Target: fimbrial protein from Stenotrophomonas (possibly one domain of it), sequence MNLSPLPRLRTVALVCLAAGNGPVLADEAQLTIKGRVLVGTCVLDIPEVPLADLRAADVATGDLGMQLGTIKVKSCIAVKQVNLKFTGATAEGDKDHWKNTAPAGEAAEGMSIVLKDGEKFENILKSGDARSFAPVADAGSYPFKAGYYHAEGQAFTSGAVAASITVSADYN

Binder: a nanobody, starting sequence EVQLVESGGGQVETGGSLRLSCQASGSISSIYAYAWFRQRPGKEREFVATIFIADGDTTYGSSVKGRFTISRDNAKSTVYLQMNSLKPEDTAVYYCYANTWRGDSWGQGTQVTVSS

Computed backbone of the complex, before any changes:
Amino acid sequence: MNLSPLPRLRTVALVCLAAGNGPVLADEAQLTIKGRVLVGTCVLDIPEVPLADLRAADVATGDLGMQLGTIKVKSCIAVKQVNLKFTGATAEGDKDHWKNTAPAGEAAEGMSIVLKDGEKFENILKSGDARSFAPVADAGSYPFKAGYYHAEGQAFTSGAVAASITVSADYN
Amino acid sequence: EVQLVESGGGQVETGGSLRLSCQASGSISSIYAYAWFRQRPGKEREFVATIFIADGDTTYGSSVKGRFTISRDNAKSTVYLQMNSLKPEDTAVYYCYANTWRGDSWGQGTQVTVSS
């Protein structure tokens, strides 16, 4: 009988006064629990989103030629949430739209890029924005739309349109 | 929010086939992925298959890949799990799952029993 520990014998109100259930002998043993918390991570996969050519006759104010794209994550380990941040150059005087970064000698004037996400793709996704989504098991796909944008009253020229957008991810 | 109702469960012999259905209702436009999960007797719930709405991409758990096919019918707001070459190890409650812009939704589950 171990006499060194005296921890819970003074809980005797539970045992010594009961006319029913069970006396207690006190003993102590150490139980060691070990584990590891893994850092959550995924593989981020962002394909290019090519837009269809836009004919000059079809240029109008607003969003044009919206095309579906996806931001994919694969091989997720211990991830409950993917946190995305979007950064890149903005259209001059227009923080809601992305700058046309096509080479200067080739670039269309009066055209920028719009990104939209959310339910029914109603939310403008602009530089500095953050978004979160949950993977399903080890994979996830975050849908968005990309297209041309032409502001009311702005002249335009023919040429190339492109945007380079940095998508950064961290994981919880 | 989104409600999910599974159907098509039942008993089938080893090597047989069964098709599960899951009908979605409510905020359908909020769904961006469907999945199937299952819970085998005495086990934790495990992943079976996913279909992503935007591009139709699919992923499968390793134990079902090549035997099960997830698909959907947008007009009916329905997702399917075609289960072929069934084994006794496939005996489980199968749950429909939706990943939505507004949070996750789960169905009530449907029992599949594969007899030897």

No binding was measured here; every structure and every outcome below was computed by a structure prediction model. Residues are numbered sequentially along each chain.

### Trial 1: Ser30His and Phe52Glu

In the starting design, the first running best, Ser30 in the binder's CDR1 loop rests against the target's Glu119. Phe52, in CDR2, lies against the target's Ala139, Gly140 and Ser141. What happens when Ser30 becomes histidine and Phe52 becomes glutamate?

The double change ranks far lower, so the starting design remains the running best. The model no longer places the binder with confidence, leaving no new contacts to interpret. Glutamate swaps a greasy ring for a negative charge, a likely poor match for Ala139 and Gly140, but the trial cannot separate the two changes.

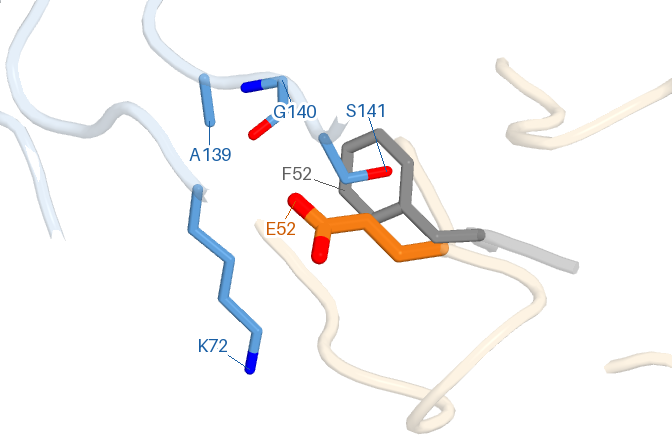
Close-up of Phe52Glu, with the old side chain in gray, the new one in orange and the target's residues, including Ala139, Gly140 and Ser141, in blue. Each close-up shows one of several predicted models, with close polar atoms joined by dashes; only those that persist from model to model count as bonds in the text.

### Trial 2: Tyr32Phe and Phe52Tyr

Tyr32 in CDR1 sits against the target's Pro143, and Phe52 covers Ala139, Gly140 and Ser141. Suppose a hydroxyl is removed at position 32 and one is added at position 52. Does the pair help?

It is predicted to strengthen binding, and both changes are carried into the running best. Phe32 now makes only slight contact with Ser141 and Pro143, while Tyr52 keeps Gly140 and Ser141. Elsewhere, the binder's Tyr97 loses much of its contact with Val136. The contacts do not explain the gain; they show only that an aromatic ring at position 52 is retained.

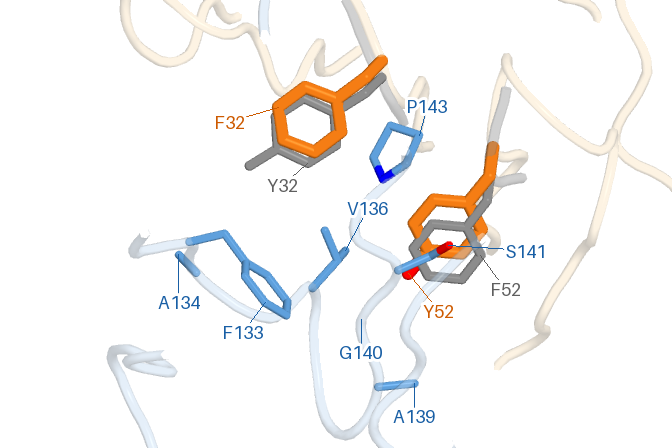
Close-up of Tyr32Phe and Phe52Tyr, with the target's Gly140, Ser141 and Pro143 among the residues drawn.

### Trial 3: Phe32Glu

Phe32 touches the target's Ser141 and Pro143 only lightly. Is this CDR1 position therefore free to take a negative charge?

The calculation strongly disfavors the change, and Phe32 stays. There is no reliable placement of the glutamate. A likely reason is that its charge has no positive partner among the target residues listed here. Light contact evidently does not mean that any side chain will do.

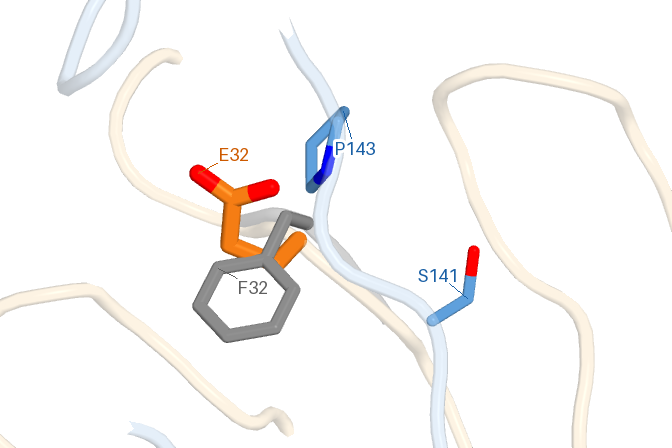
Close-up of Phe32Glu, laid onto the earlier design's pose, with the target's Ser141 and Pro143.

### Trial 4: Tyr52Gly and Asp55Ile

Both positions are in CDR2. Tyr52 lies on the target's Gly140 and Ser141; Asp55 hydrogen-bonds with Thr70 and forms a salt bridge with Lys72. What if the first loses its side chain and the second becomes a greasy isoleucine?

The modelled interaction gets much weaker, and the running best is unchanged. No confident arrangement survives to examine. Glycine cannot supply a ring and isoleucine cannot pair with Lys72, so either loss could contribute; the trial does not say how much each matters.

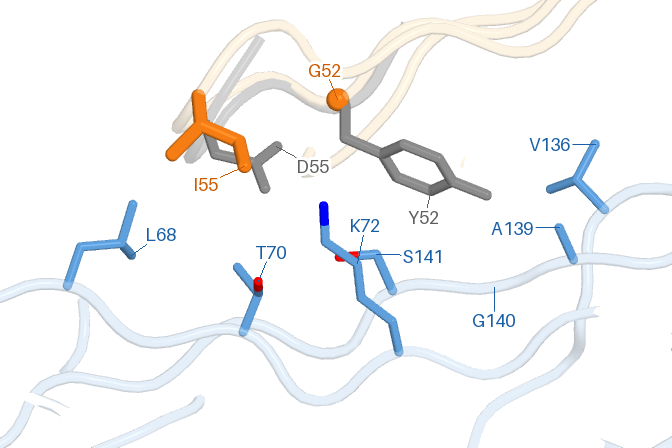
Close-up of Tyr52Gly and Asp55Ile, laid onto the earlier design's pose, with the target's Thr70, Lys72, Gly140 and Ser141 among the residues drawn.

### Trial 5: Ser29Asp and Tyr52Lys

Ser29 in CDR1 hydrogen-bonds with the target's Glu119 and rests on Lys120. Tyr52 again covers Gly140 and Ser141. How does the design fare with aspartate at 29 and lysine at 52?

It ranks far lower, and neither change is kept. The model offers no dependable interface for the variant. Aspartate would bring a negative charge close to Glu119, which probably repels it, but the lysine also removes a ring, so the blame cannot be assigned.

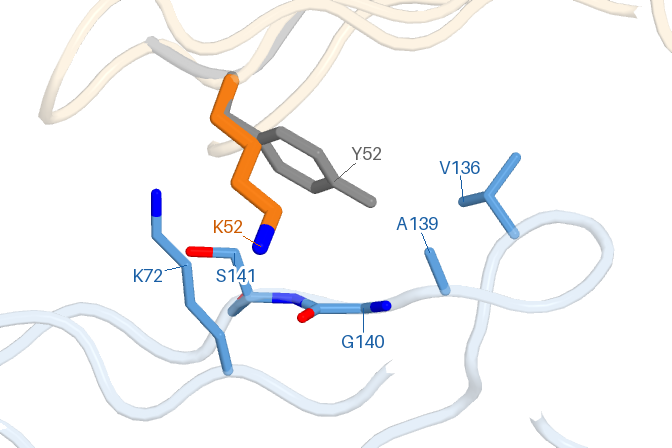
Close-up of Tyr52Lys, laid onto the earlier design's pose, with the target's Gly140 and Ser141 among the residues drawn.

### Trial 6: Phe32His

Phe32 still has its slight contact with the target's Ser141 and Pro143. Histidine is also a flat ring, but a more polar one. Does the exchange matter?

Hardly: the two designs rank about the same, and the running best keeps Phe32. His32 has a slight contact with Ser141 alone, while the binder's Tyr97 regains its closer contact with Val136. The small loss and gain may offset each other.

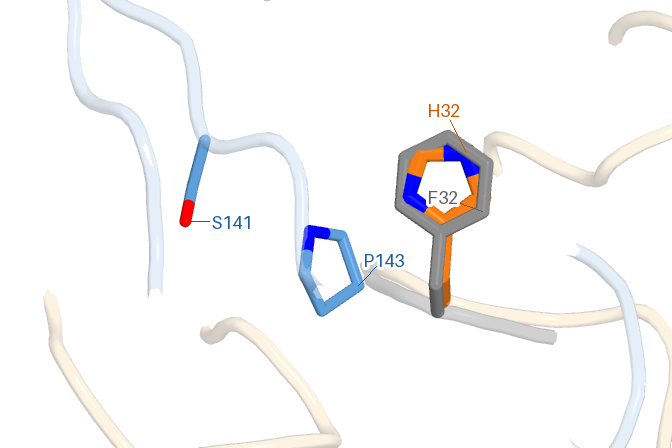
Close-up of Phe32His, with the target's Ser141 and Pro143.

### Trial 7: Tyr97Asn

Tyr97 is in CDR3, and in the running best it has only a slight contact with the target's Val136. Can a smaller, polar asparagine replace it?

The change is predicted to weaken binding severely, so Tyr97 remains. With the binder no longer confidently placed, there is no new contact to describe. Asparagine lacks the ring that could cover greasy Val136, which is a plausible cause, though so slight a contact does not fully account for so large a drop.

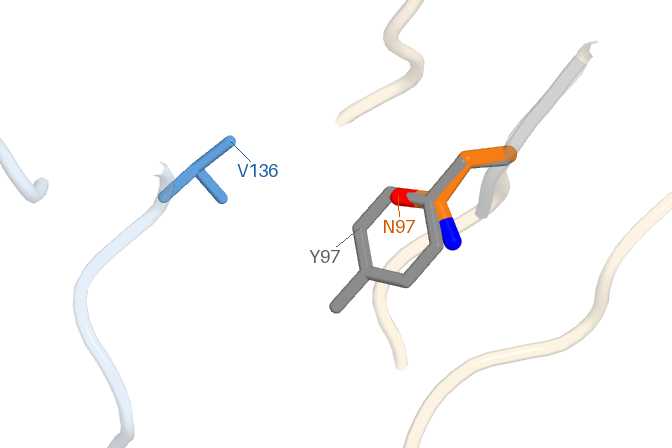
Close-up of Tyr97Asn, laid onto the earlier design's pose, with the target's Val136.

### Trial 8: Trp101Gln and Arg102Tyr

These neighbors are in CDR3. Trp101 spreads over the target's Gly118, Glu119, Tyr142 and Pro143, and Arg102 forms a salt bridge with Glu119. What follows from making them glutamine and tyrosine?

The pair is heavily disfavored by the calculation, and both original residues stay. The predicted interface is lost as a confident model. The changes remove a broad aromatic surface and a positive charge facing Glu119. Either loss may be costly, and the trial does not separate them.

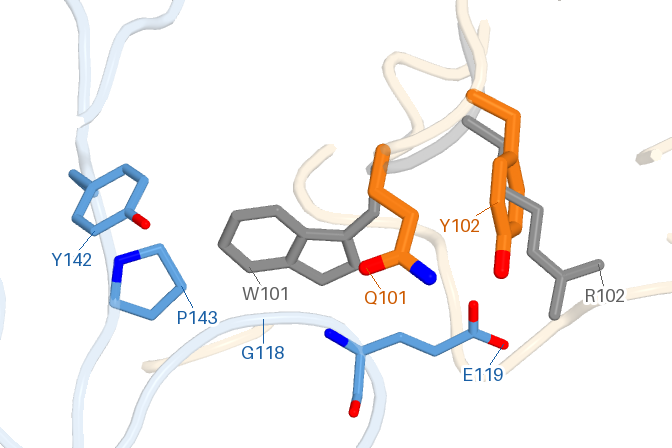
Close-up of Trp101Gln and Arg102Tyr, laid onto the earlier design's pose, with the target's Gly118, Glu119, Tyr142 and Pro143.

### Trial 9: Thr50Asp and Asp55Glu

In CDR2, Thr50 lightly touches the target's Val136, while Asp55 engages Thr70 and Lys72. Glutamate keeps the negative charge of Asp55 on a longer side chain. How does that fare alongside a new aspartate at 50?

This version ranks far below the running best, which is retained. Neither new side chain can be placed reliably. A charge beside greasy Val136 is probably unwelcome, but the longer acid at 55 may also contribute.

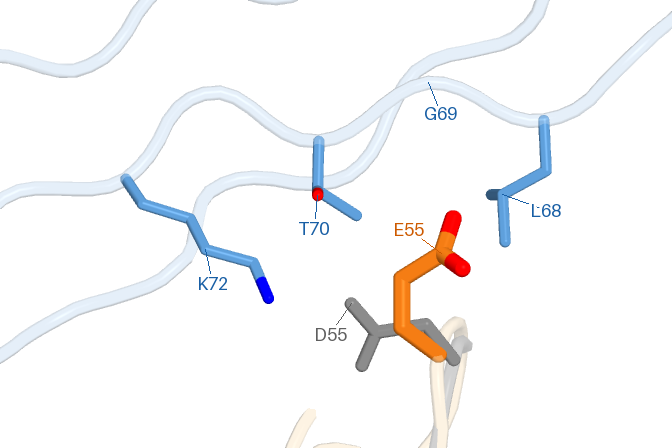
Close-up of Asp55Glu, laid onto the earlier design's pose, with the target's Thr70 and Lys72 among the residues drawn.

### Trial 10: Ser30Arg and Asp55Thr

Ser30 lightly touches the target's Glu119, so arginine there would bring a positive charge near a negative one. At the same time, Asp55, the partner of Thr70 and Lys72, becomes uncharged threonine. What is the net effect?

Predicted binding weakens greatly, and the running best does not move. No trustworthy pose shows whether Arg30 meets Glu119. Threonine cannot form the salt bridge with Lys72, a likely part of the problem, but the effect of the arginine remains unknown.

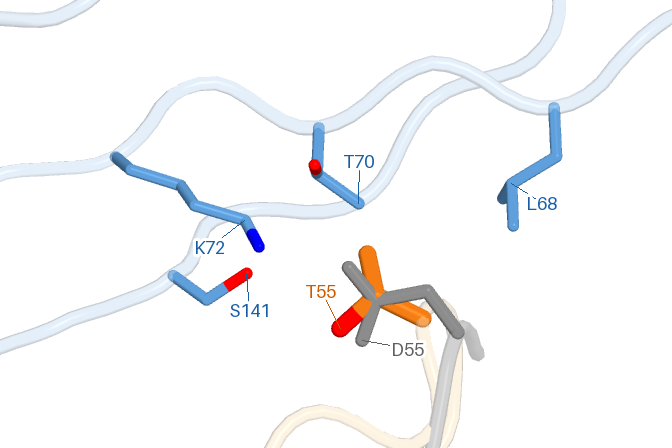
Close-up of Asp55Thr, laid onto the earlier design's pose, with the target's Thr70 and Lys72 among the residues drawn.

### Trial 11: Phe32Gln and Arg102Asn

Phe32 makes its slight contact with the target's Ser141 and Pro143, and Arg102 holds its salt bridge with Glu119. Both now become uncharged, polar amides. Does the interface tolerate that?

It ranks far lower, so Phe32 and Arg102 are kept. The model gives no confident contacts for either amide. Asparagine lacks the positive charge that pairs with Glu119, which may explain part of the loss; the share due to Gln32 is unresolved.

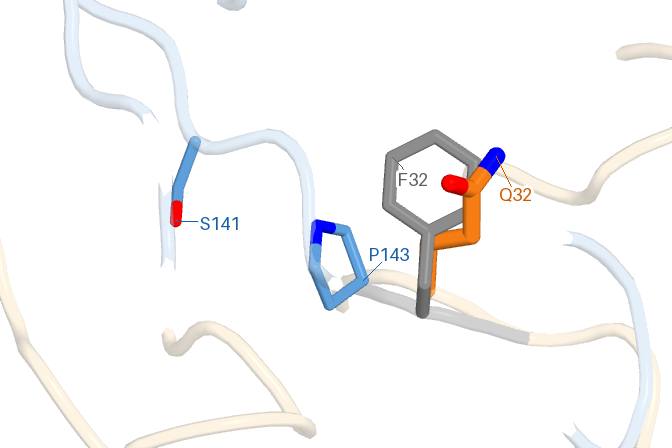
Close-up of Phe32Gln, laid onto the earlier design's pose, with the target's Ser141 and Pro143.

### Trial 12: Tyr52Leu

Tyr52 covers the target's Gly140 and Ser141. Leucine is greasy too, but has no ring. Is greasiness enough at this CDR2 position?

The calculation says no: leucine alone makes the modelled interaction much weaker, and Tyr52 stays. Its contacts cannot be read with confidence. Since phenylalanine and tyrosine both appear in confident interfaces, the flat aromatic ring is probably what matters here.

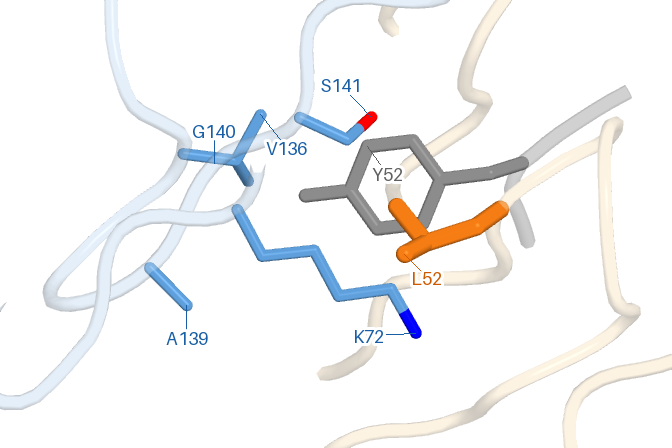
Close-up of Tyr52Leu, with the target's Gly140 and Ser141 among the residues drawn.

### Trial 13: Asp55Asn

Asparagine is nearly the same size as aspartate but carries no charge. Asp55 has a hydrogen bond with the target's Thr70 and a salt bridge with Lys72. How much depends on that charge?

The variant ranks lower, a plain loss though not a collapse, and Asp55 is retained. Asn55 keeps only faint contact with Leu68 and Thr70, and the salt bridge is gone. With size nearly constant, the missing charge is the likeliest reason.

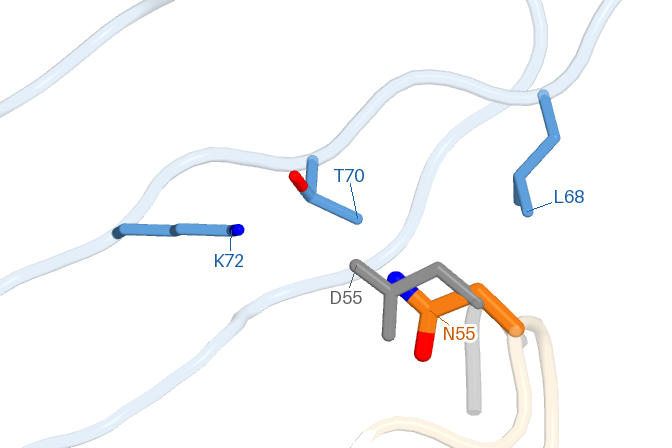
Close-up of Asp55Asn, with the target's Leu68, Thr70 and Lys72.

### Trial 14: Asp55Ser and Trp101Pro

Asp55 pairs with the target's Lys72, and Trp101 covers Gly118, Glu119, Tyr142 and Pro143. What if they become serine and proline?

The combination is predicted to weaken binding drastically, leaving the running best in place. Nothing of the new interface is modelled confidently. Serine has no charge for Lys72, and proline has no aromatic ring for the CDR3 contact; both may count.

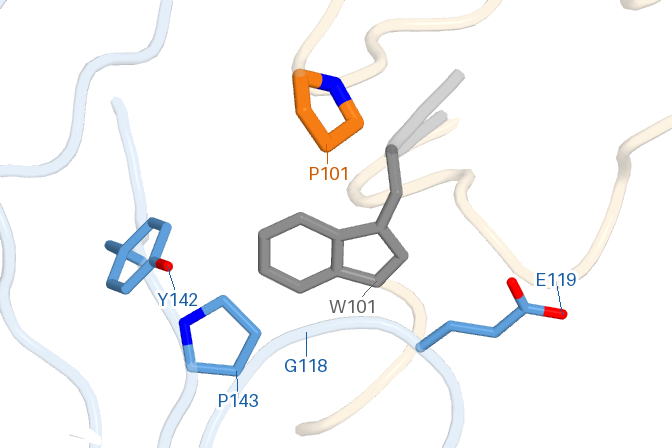
Close-up of Trp101Pro, with the target's Gly118, Glu119, Tyr142 and Pro143.

### Trial 15: Asn99Asp

Asn99 in CDR3 lightly touches the target's Ala134 and Val136. Aspartate has almost the same shape but adds a negative charge. Does so small a difference register?

It does, and strongly: the variant ranks far lower, and Asn99 stays. The binder's placement becomes uncertain. The added charge probably sits poorly beside two greasy residues.

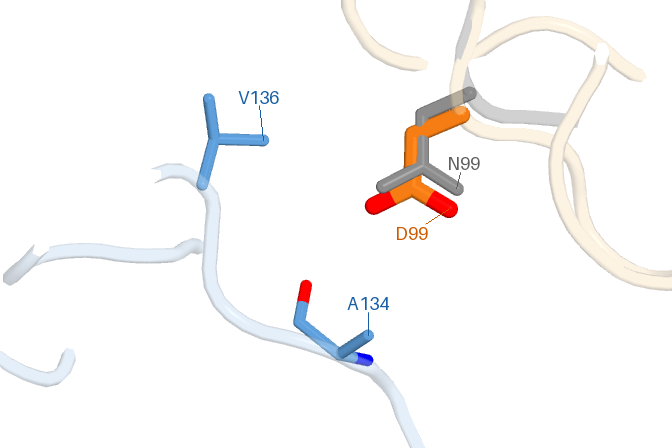
Close-up of Asn99Asp, with the target's Ala134 and Val136.

### Trial 16: Phe32Arg

Position 32 returns, with Phe32 still only lightly touching the target's Ser141 and Pro143. Arginine is long and positively charged. What does it do here?

The calculation favors it, and Arg32 joins the running best. The new side chain lies against the target's Phe133, while the binder's Tyr97 and Asn99 both sit more closely on Val136. Arginine's length and positive charge plausibly suit an aromatic neighbor.

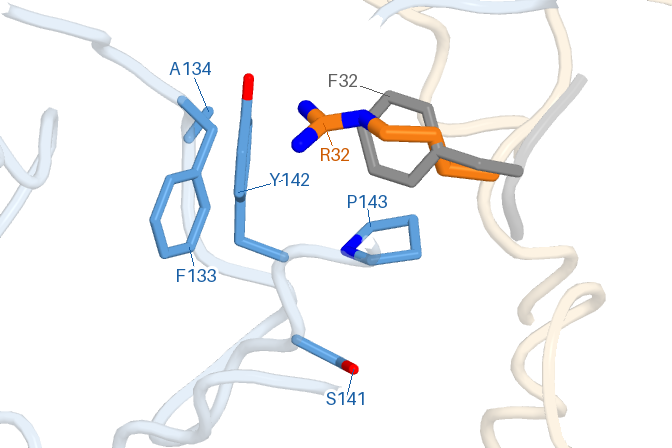
Close-up of Phe32Arg, with the target's Phe133, Ser141 and Pro143 among the residues drawn.

### Trial 17: Tyr97Phe and Trp101Phe

Tyr97 now rests on the target's Val136, and Trp101 covers Gly118, Glu119, Tyr142 and Pro143. Both become phenylalanine, so one loses a hydroxyl and the other a larger ring system. Is the outcome better or worse?

The pair ranks higher, and both changes enter the running best. Phe97 keeps Val136; Phe101 keeps Gly118, Glu119 and Tyr142 but gives up Pro143. A ring remains at each position, which fits the result, but the contacts do not show why the smaller rings score better.

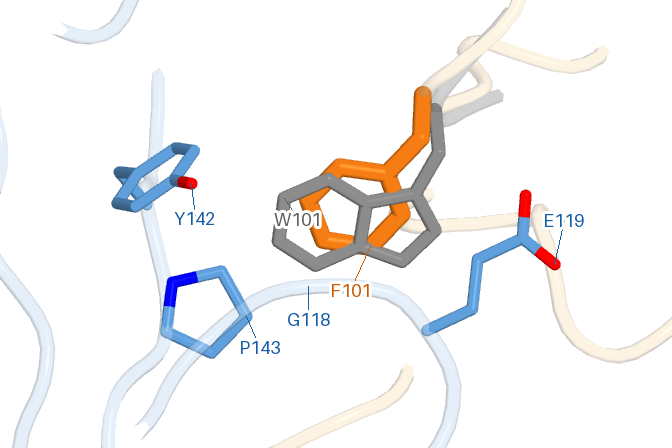
Close-up of Trp101Phe, with the target's Gly118, Glu119, Tyr142 and Pro143.

### The overall best

The design from Trial 17 is the overall best, predicted to bind far better than the start. It carries Tyr32Arg, Phe52Tyr, Tyr97Phe and Trp101Phe.

Final binder sequence: EVQLVESGGGQVETGGSLRLSCQASGSISSIRAYAWFRQRPGKEREFVATIYIADGDTTYGSSVKGRFTISRDNAKSTVYLQMNSLKPEDTAVYYCFANTFRGDSWGQGTQVTVSS

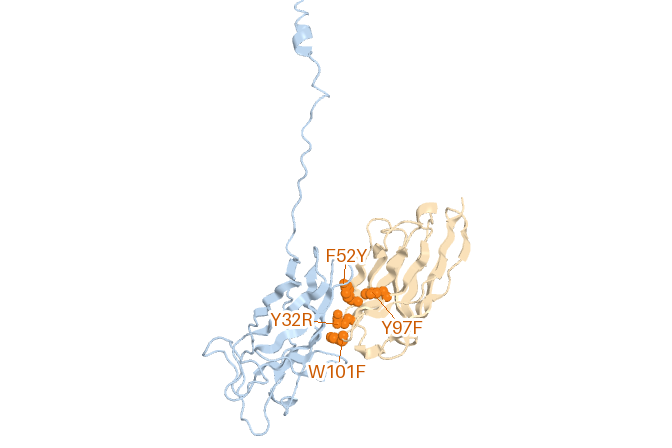
The whole final complex, with the target in pale blue, the binder in pale orange and the side chains that differ from the start as orange spheres.

### What this target wants from a binder

The predictions favor aromatic rings at three binder positions. At 52, tyrosine meets the target's Gly140 and Ser141, and even leucine fails. At 97, a ring covers Val136, and asparagine fails. At 101, phenylalanine serves Gly118, Glu119 and Tyr142; the non-ring replacements failed only alongside other changes, so that lesson is less certain.

Charges need matching partners. Asp55 pairs with the target's Lys72, and removing its charge alone costs predicted binding. Asp57 also pairs with Lys72, but was never varied. Arg102 pairs with Glu119, and its replacements failed only in combination, so its importance is likely rather than isolated.

Position 32 favors arginine, which reaches Phe133, tolerates histidine about as well as phenylalanine, and rejects glutamate. Asn99 is best left uncharged; in the final model its side chain hydrogen-bonds to the backbone of Ala134. Ser29 and Ser30 sit near Glu119, but their changes were never tested alone.

What to avoid, then, is a negative charge near Ala134 and Val136 or at position 32, and the loss of the ring at 52 or 97.